Student: The target is a bacterial protein containing a DUF302 domain. Its binding site is formed mostly by helices and loops, with several lysines among hydrophobic side chains.

Target sequence: MNRNEDLYCVESEKSVAQFVADFAEVVKKNDFVVNNYDTMNMKETFRAHGGTVPDEFDLHMMQVCKPTKADGSLTMNPERAIFMPKFVMVFSKDGKTQVRYLSYSADDIAAFVLDDPKFSESVGQTFVKIRSMIDEVK

Starting nanobody: EVQLVESGGGLVQPGRSLTLSCAASGFTISDYLMGWYRQAPGKQRELVAAIEDDGTNYADSVKGRFTISRDNAKNSIYLQMNSLRPEDTALYYCAATKDYGGGPQYWGQGTQVTVSS

How do they meet?

Tutor: Every structure and binding effect here is a prediction, with no experiment behind it. Numbering each chain sequentially, the binder's CDR3 reaches target K66, S73, F119 and S122, while CDR2 faces target M76, R80 and K118. CDR1 and the framework add further contacts.

Student: What does G101D do? This CDR3 glycine only grazes target A70, M84, F119 and V123.

Tutor: The variant ranks far higher and becomes the template, the design that subsequent mutations build on. D101 forms salt bridges with target K66 and K86, rests against M84, V123 and T126, and hydrogen-bonds to T126, a bond that binder D99 gives up. Aspartate probably fills vacant space while pairing with the lysines beside it.

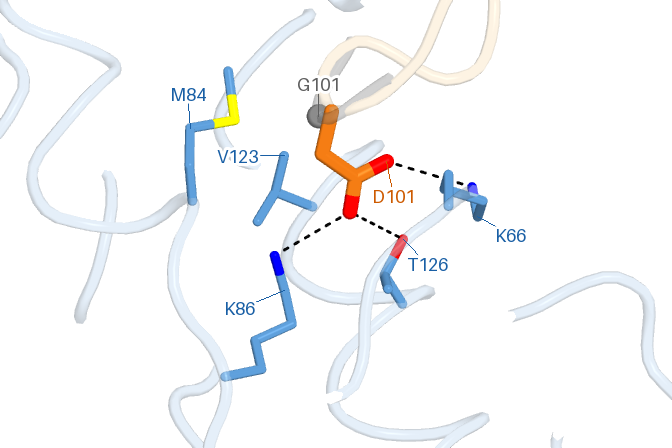
G101D beside target K66, M84, K86, V123 and T126, with the old side chain gray, the new one orange and target residues blue. Dashes in these pictures mark polar contacts in a single prediction; only those that persist from model to model count as bonds in the text.

Student: And Y100Q? The CDR3 tyrosine lies against target R80, K118, F119 and S122, and its backbone hydrogen-bonds to S73 and S122.

Tutor: Predicted affinity is far lower. Glutamine keeps the backbone bonds, still meets target F119 and S122, and hydrogen-bonds to R80, but loses the packing against R80 and K118. A flexible polar chain seems a poor substitute for a flat ring here.

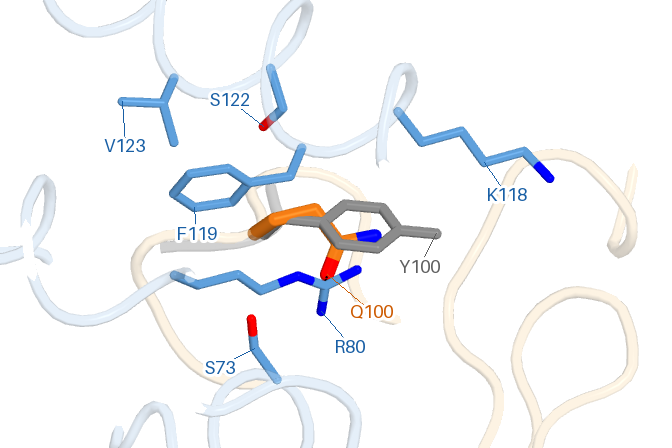
Y100Q among target S73, R80, K118, F119 and S122.

Student: What about G55W+G102V? G55 in CDR2 skims target M76, and G102 in CDR3 skims target K66, T68, K69 and A70.

Tutor: It underperforms the template badly in silico. The binder cannot be placed reliably, so there are no new contacts to interpret. Either larger residue might crowd the interface or restrict a turn that glycine allows.

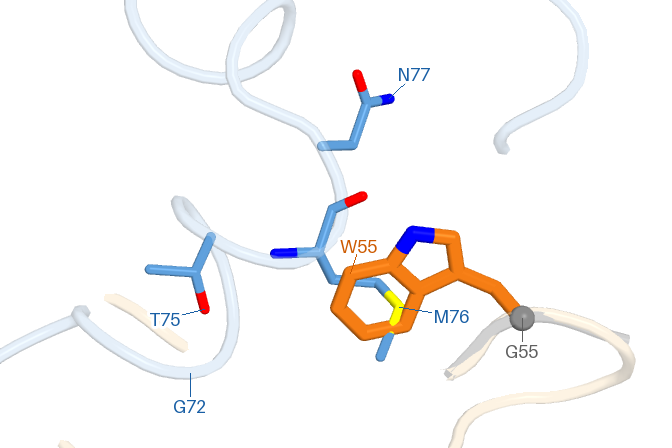
G55W overlaid on the template's pose, near target G72, T75, M76 and N77.

Student: How does D99H+G103N fare? In CDR3, D99 forms a salt bridge with target K66, and the G103 backbone hydrogen-bonds to target T68 and K69.

Tutor: The calculation strongly disfavors it and yields no dependable complex. Losing the negative charge could matter, as could altering the backbone at 103, but the pair does not separate those effects.

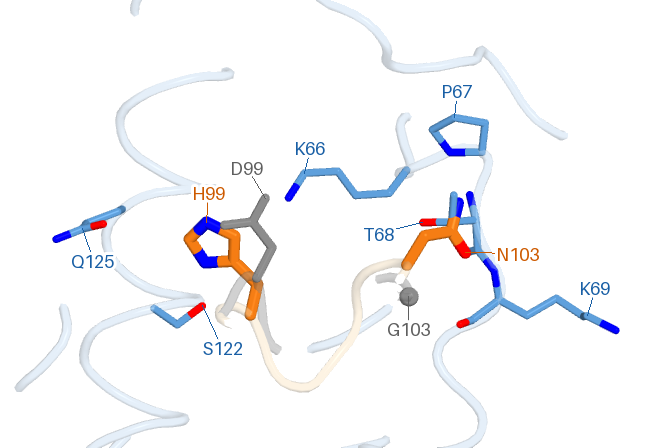
D99H+G103N overlaid on the template's pose, near target K66, T68, K69 and S122.

Student: And Y100W+G103Y? That changes the ring lying on target F119 and the glycine bonded to target T68 and K69.

Tutor: This is a much poorer predicted binder, and its position is uncertain. Tryptophan may be too large, or a tyrosine at 103 may keep the two backbones apart.

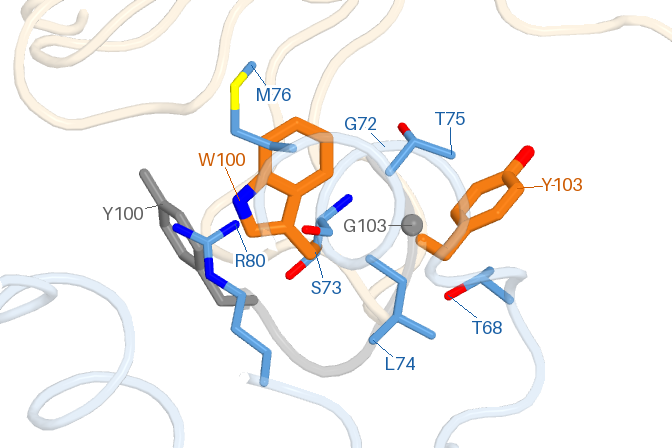
Y100W+G103Y overlaid on the template's pose, near target T68, S73, M76 and R80.

Student: What happens with E52L+D101M? E52 in CDR2 touches target M76 and pairs with R80, while D101 pairs with target K66 and K86.

Tutor: It ranks far lower, with no trustworthy arrangement of the chains. Both mutations replace an acid with a hydrophobic side chain, which presumably leaves those positive target residues without partners.

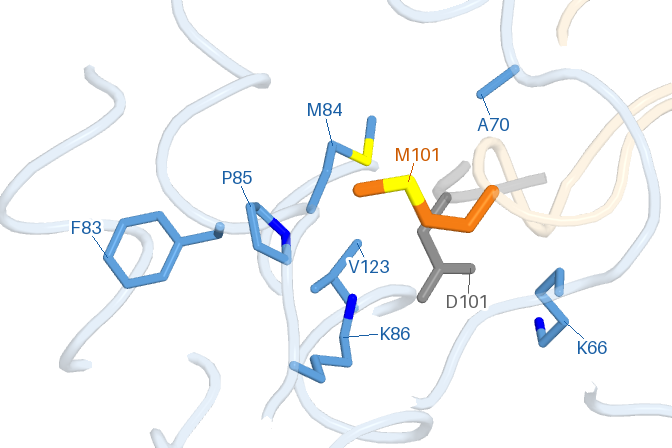
D101M overlaid on the template's pose, near target K66, M84, K86 and V123.

Student: What of I51L+D101W? I51 in CDR2 hardly reaches target M76, whereas D101 sits against target M84, V123 and T126 as well as the lysines.

Tutor: Predicted affinity falls steeply, and no clear binding mode emerges. A bulky, uncharged tryptophan replacing the acid is the likelier cause, though I51L is not tested alone.

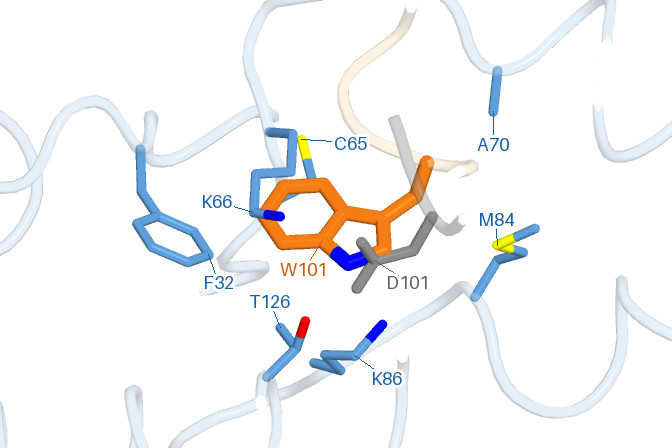
D101W overlaid on the template's pose, near target K66, M84, K86 and T126.

Student: And E52D+D101L, at the acids that pair with target R80, K66 and K86?

Tutor: That variant is heavily disfavored by the calculation, and its placement is unresolved. Leucine roughly resembles aspartate in shape, which hints that charge matters at 101. However, the shorter acid at 52 might also struggle to reach target R80.

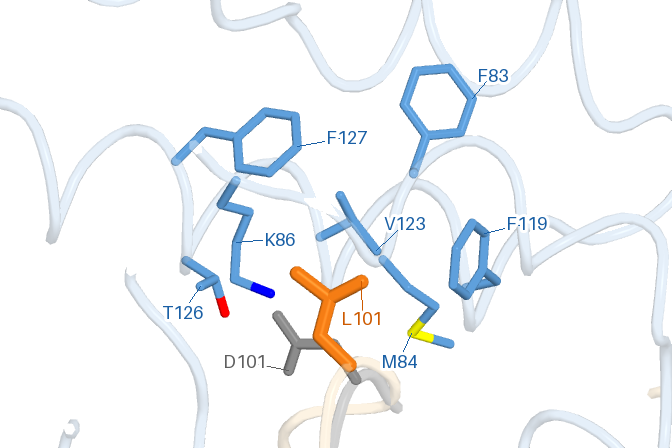
D101L among target M84, K86, F119, V123 and T126.

Student: What does T56D do? This CDR2 threonine makes only glancing contact with target M76.

Tutor: It ranks far below the template, without a reliable complex. So slight a contact does not explain so large a drop. A change in loop shape or the added negative charge might be responsible.

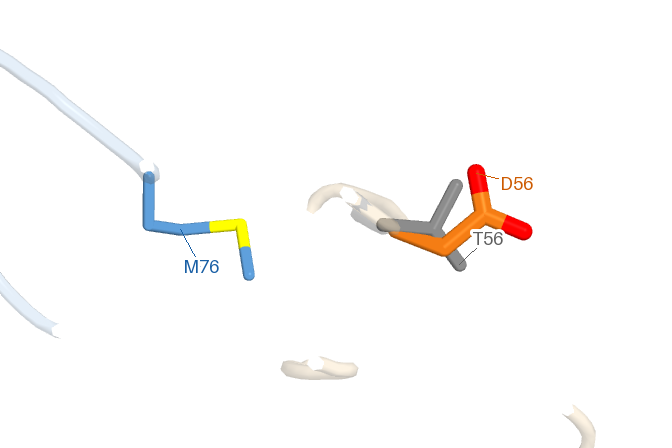
T56D overlaid on the template's pose, near target M76.

Student: How about D53Y+G55R? In CDR2, D53 forms a salt bridge with target K118, and G55 just brushes target M76.

Tutor: It outperforms the template in silico and replaces it, with G101D retained. Y53 lies along target D116, P117 and K118, hydrogen-bonding to D116 and the K118 backbone. R55 leans on target M76 and forms a salt bridge with D116. This broader contact apparently outweighs the lost K118 bridge and the like charges now close together: binder R55 with target R80, and binder E52 with target D116. The gain belongs to the pair.

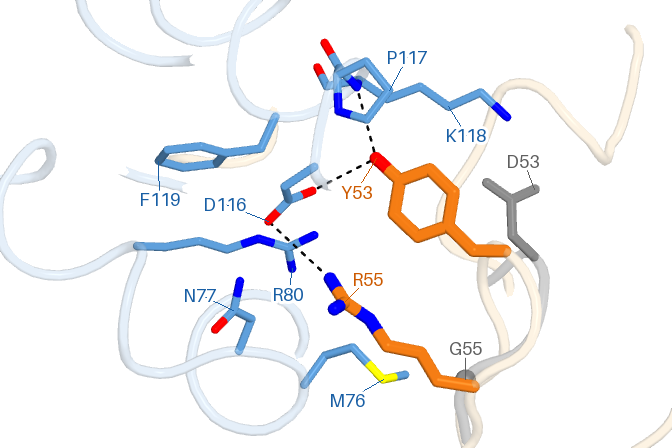
D53Y+G55R beside target M76, R80, D116, P117 and K118.

Student: And N57Y+G102I? N57 in CDR2 now rests on target M76, and G102 lightly touches the target loop around K66 and T68.

Tutor: Predicted affinity is much lower than the new template's. Y57 contacts target T75 instead, and I102 presses against target K66 and T68. Binder D101 loses its bridge to target K66, and binder L33 loses contact with target S73. Bulk at 102 may disturb the neighboring charge pair, although N57Y could contribute.

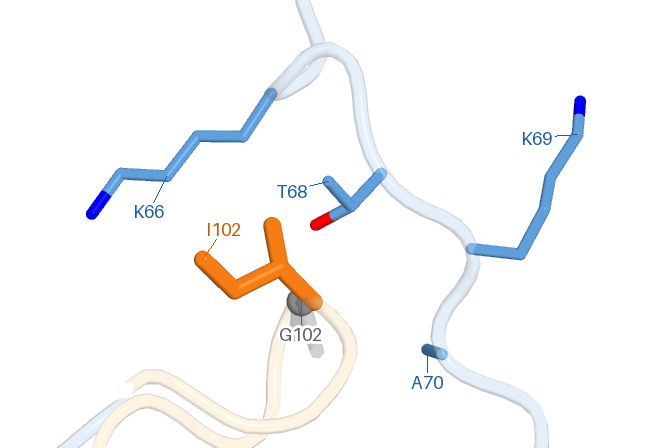
G102I beside target K66, T68, K69 and A70.

Student: What about Y100L+G102I, changing the ring against target R80 and F119 along with the glycine near target K66?

Tutor: It underperforms by a wide margin in silico, and the binder finds no convincing position. Removing the ring and crowding the lysine are both plausible causes.

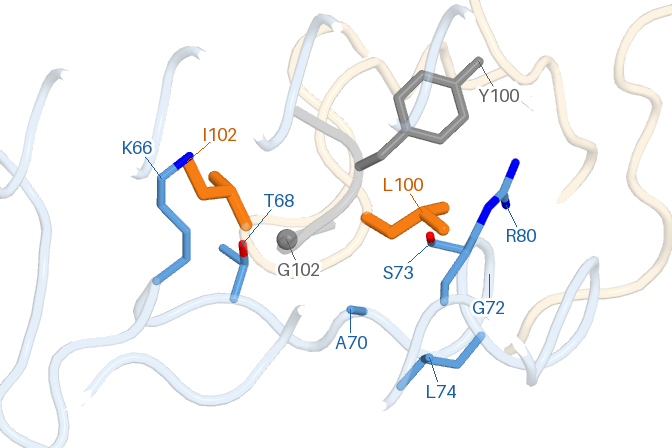
Y100L+G102I overlaid on the template's pose, near target K66, T68, S73 and R80.

Student: How does G102Y+G103H compare? G102 grazes the target loop at K66, and G103 bonds through its backbone to target T68 and K69.

Tutor: It is a far poorer predicted binder. Y102 meets target K66 and H103 meets target K69, but the backbone bonds at 103 disappear. Binder D101 also loses its bridge to target K66 and its packing against T126. The glycines probably permit a close approach that large side chains prevent.

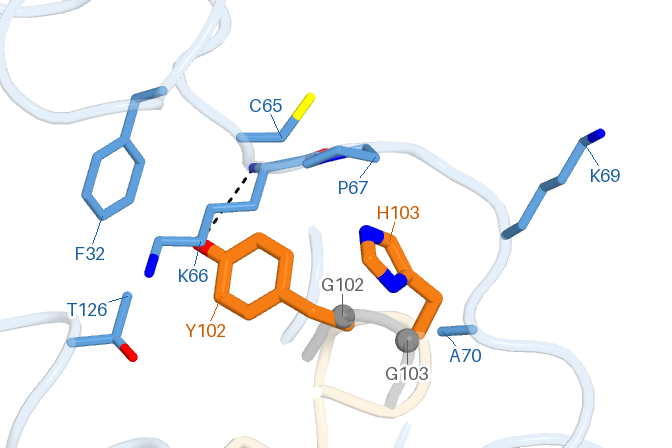
G102Y+G103H beside target K66, K69, A70 and T126.

Student: And D31P+Y53D? D31 in CDR1 scarcely meets target K118, while Y53 covers target D116, P117 and K118.

Tutor: This ranks lower. P31 stays at the margin, and D53 regains the salt bridge to target K118 but lacks the tyrosine's wider contacts. That suggests Y53 is useful even with R55 present, though the proline may carry its own cost.

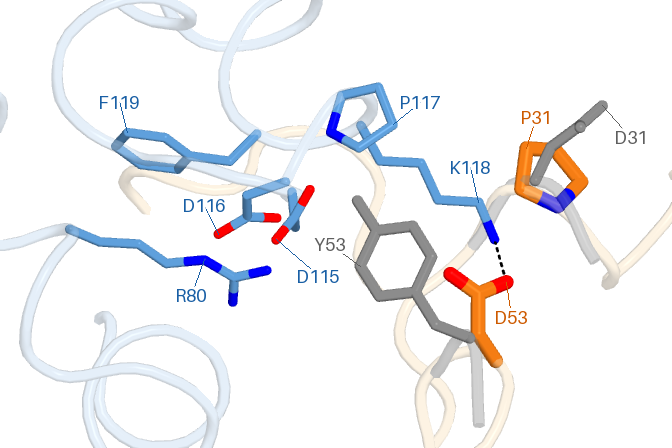
D31P+Y53D near target D116, P117 and K118.

Student: What about Y53R alone, replacing that same ring along target D116 to K118?

Tutor: The calculation disfavors it. R53 turns to target D115, making a salt bridge and a hydrogen bond to its backbone. Binder D31 gains a bridge to target K118, while binder S30 loses its bond there. The new charge pairs seem not to compensate for the tyrosine's fit.

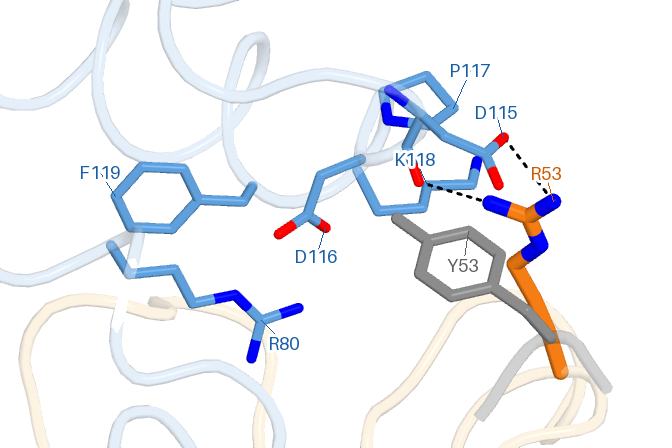
Y53R beside target D115, D116, P117 and K118.

Student: And Y100H, at the tyrosine lying against target R80, K118, F119 and S122?

Tutor: Predicted affinity is essentially unchanged, and the template keeps Y100. Histidine rests against target S73 and F119, hydrogen-bonds to S73 and retains the backbone bond to S122. Elsewhere, binder R55 loses its bridge to target D116 and binder D31 gains one to target K118. Given the glutamine result, a flat ring may be what this position needs.

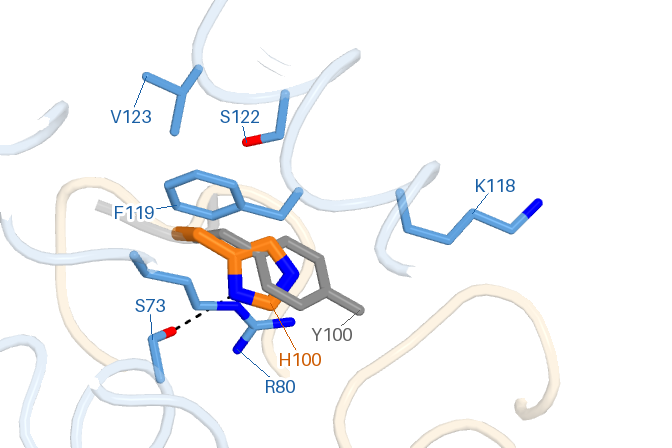
Y100H among target S73, R80, F119 and S122.

Student: What does D31P+G103P do? D31 is at the fringe of target K118, and G103 makes the backbone bonds to target T68 and K69.

Tutor: It ranks much lower, with no credible bound structure. Proline lacks a backbone NH and constrains the chain, so it probably disrupts the bonding at 103. A contribution from D31P cannot be excluded.

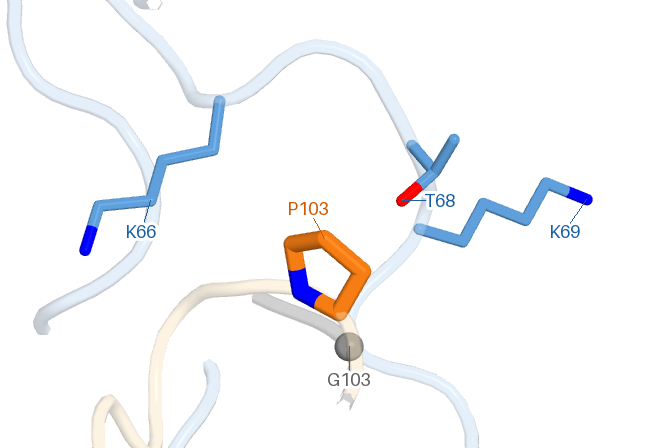
G103P beside target K66, T68 and K69.

Student: And S30W+E52W? The S30 backbone in CDR1 bonds to target K118, and E52 touches target M76 and pairs with R80, close to D116.

Tutor: Predicted affinity drops sharply, and the geometry is left in doubt. Any relief of repulsion from target D116 is perhaps outweighed by losing the R80 bridge or by accommodating two large rings.

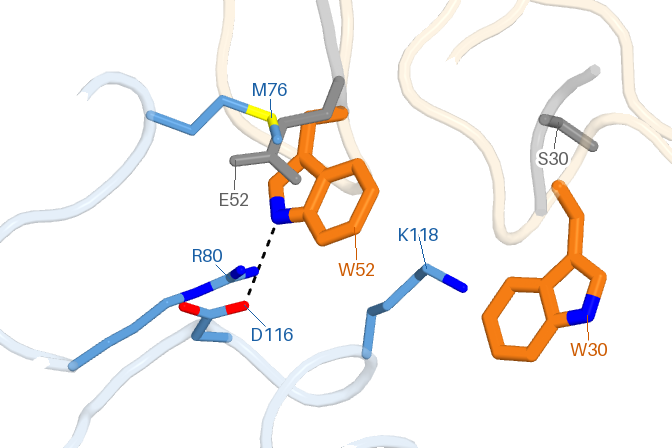
S30W+E52W near target M76, R80, D116 and K118.

Student: Which design ranks highest overall?

Tutor: The one carrying D53Y+G55R+G101D. It is a far better predicted binder than the start, and its interface is modelled with moderate confidence.

Final sequence: EVQLVESGGGLVQPGRSLTLSCAASGFTISDYLMGWYRQAPGKQRELVAAIEYDRTNYADSVKGRFTISRDNAKNSIYLQMNSLRPEDTALYYCAATKDYDGGPQYWGQGTQVTVSS

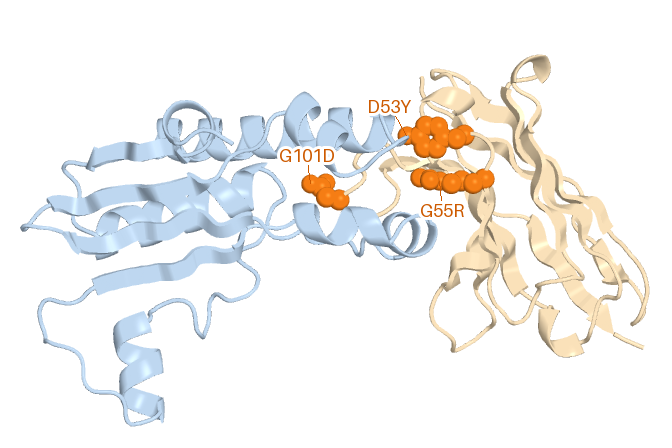
The whole final complex, with the target pale blue, the binder pale orange and the side chains of D53Y+G55R+G101D as orange spheres.

Student: So what does this target want from a binder?

Tutor: The predictions most clearly favor aspartate at binder position 101, pairing with target K66 and K86. Beside it, they favor a modest aromatic ring at 100, tyrosine or histidine, against target F119. In CDR2 they favor Y53 together with R55, covering target M76 and the stretch from D116 to K118.

They also favor keeping binder E52 and D99 opposite target R80 and K66, and the glycines at 102 and 103 beside the target loop, although that evidence comes from paired mutations. They argue against hydrophobic replacements for the acids, bulk or proline at those glycines, glutamine at 100 and aspartate at 56. Light contact alone is no sign that a position is free to change.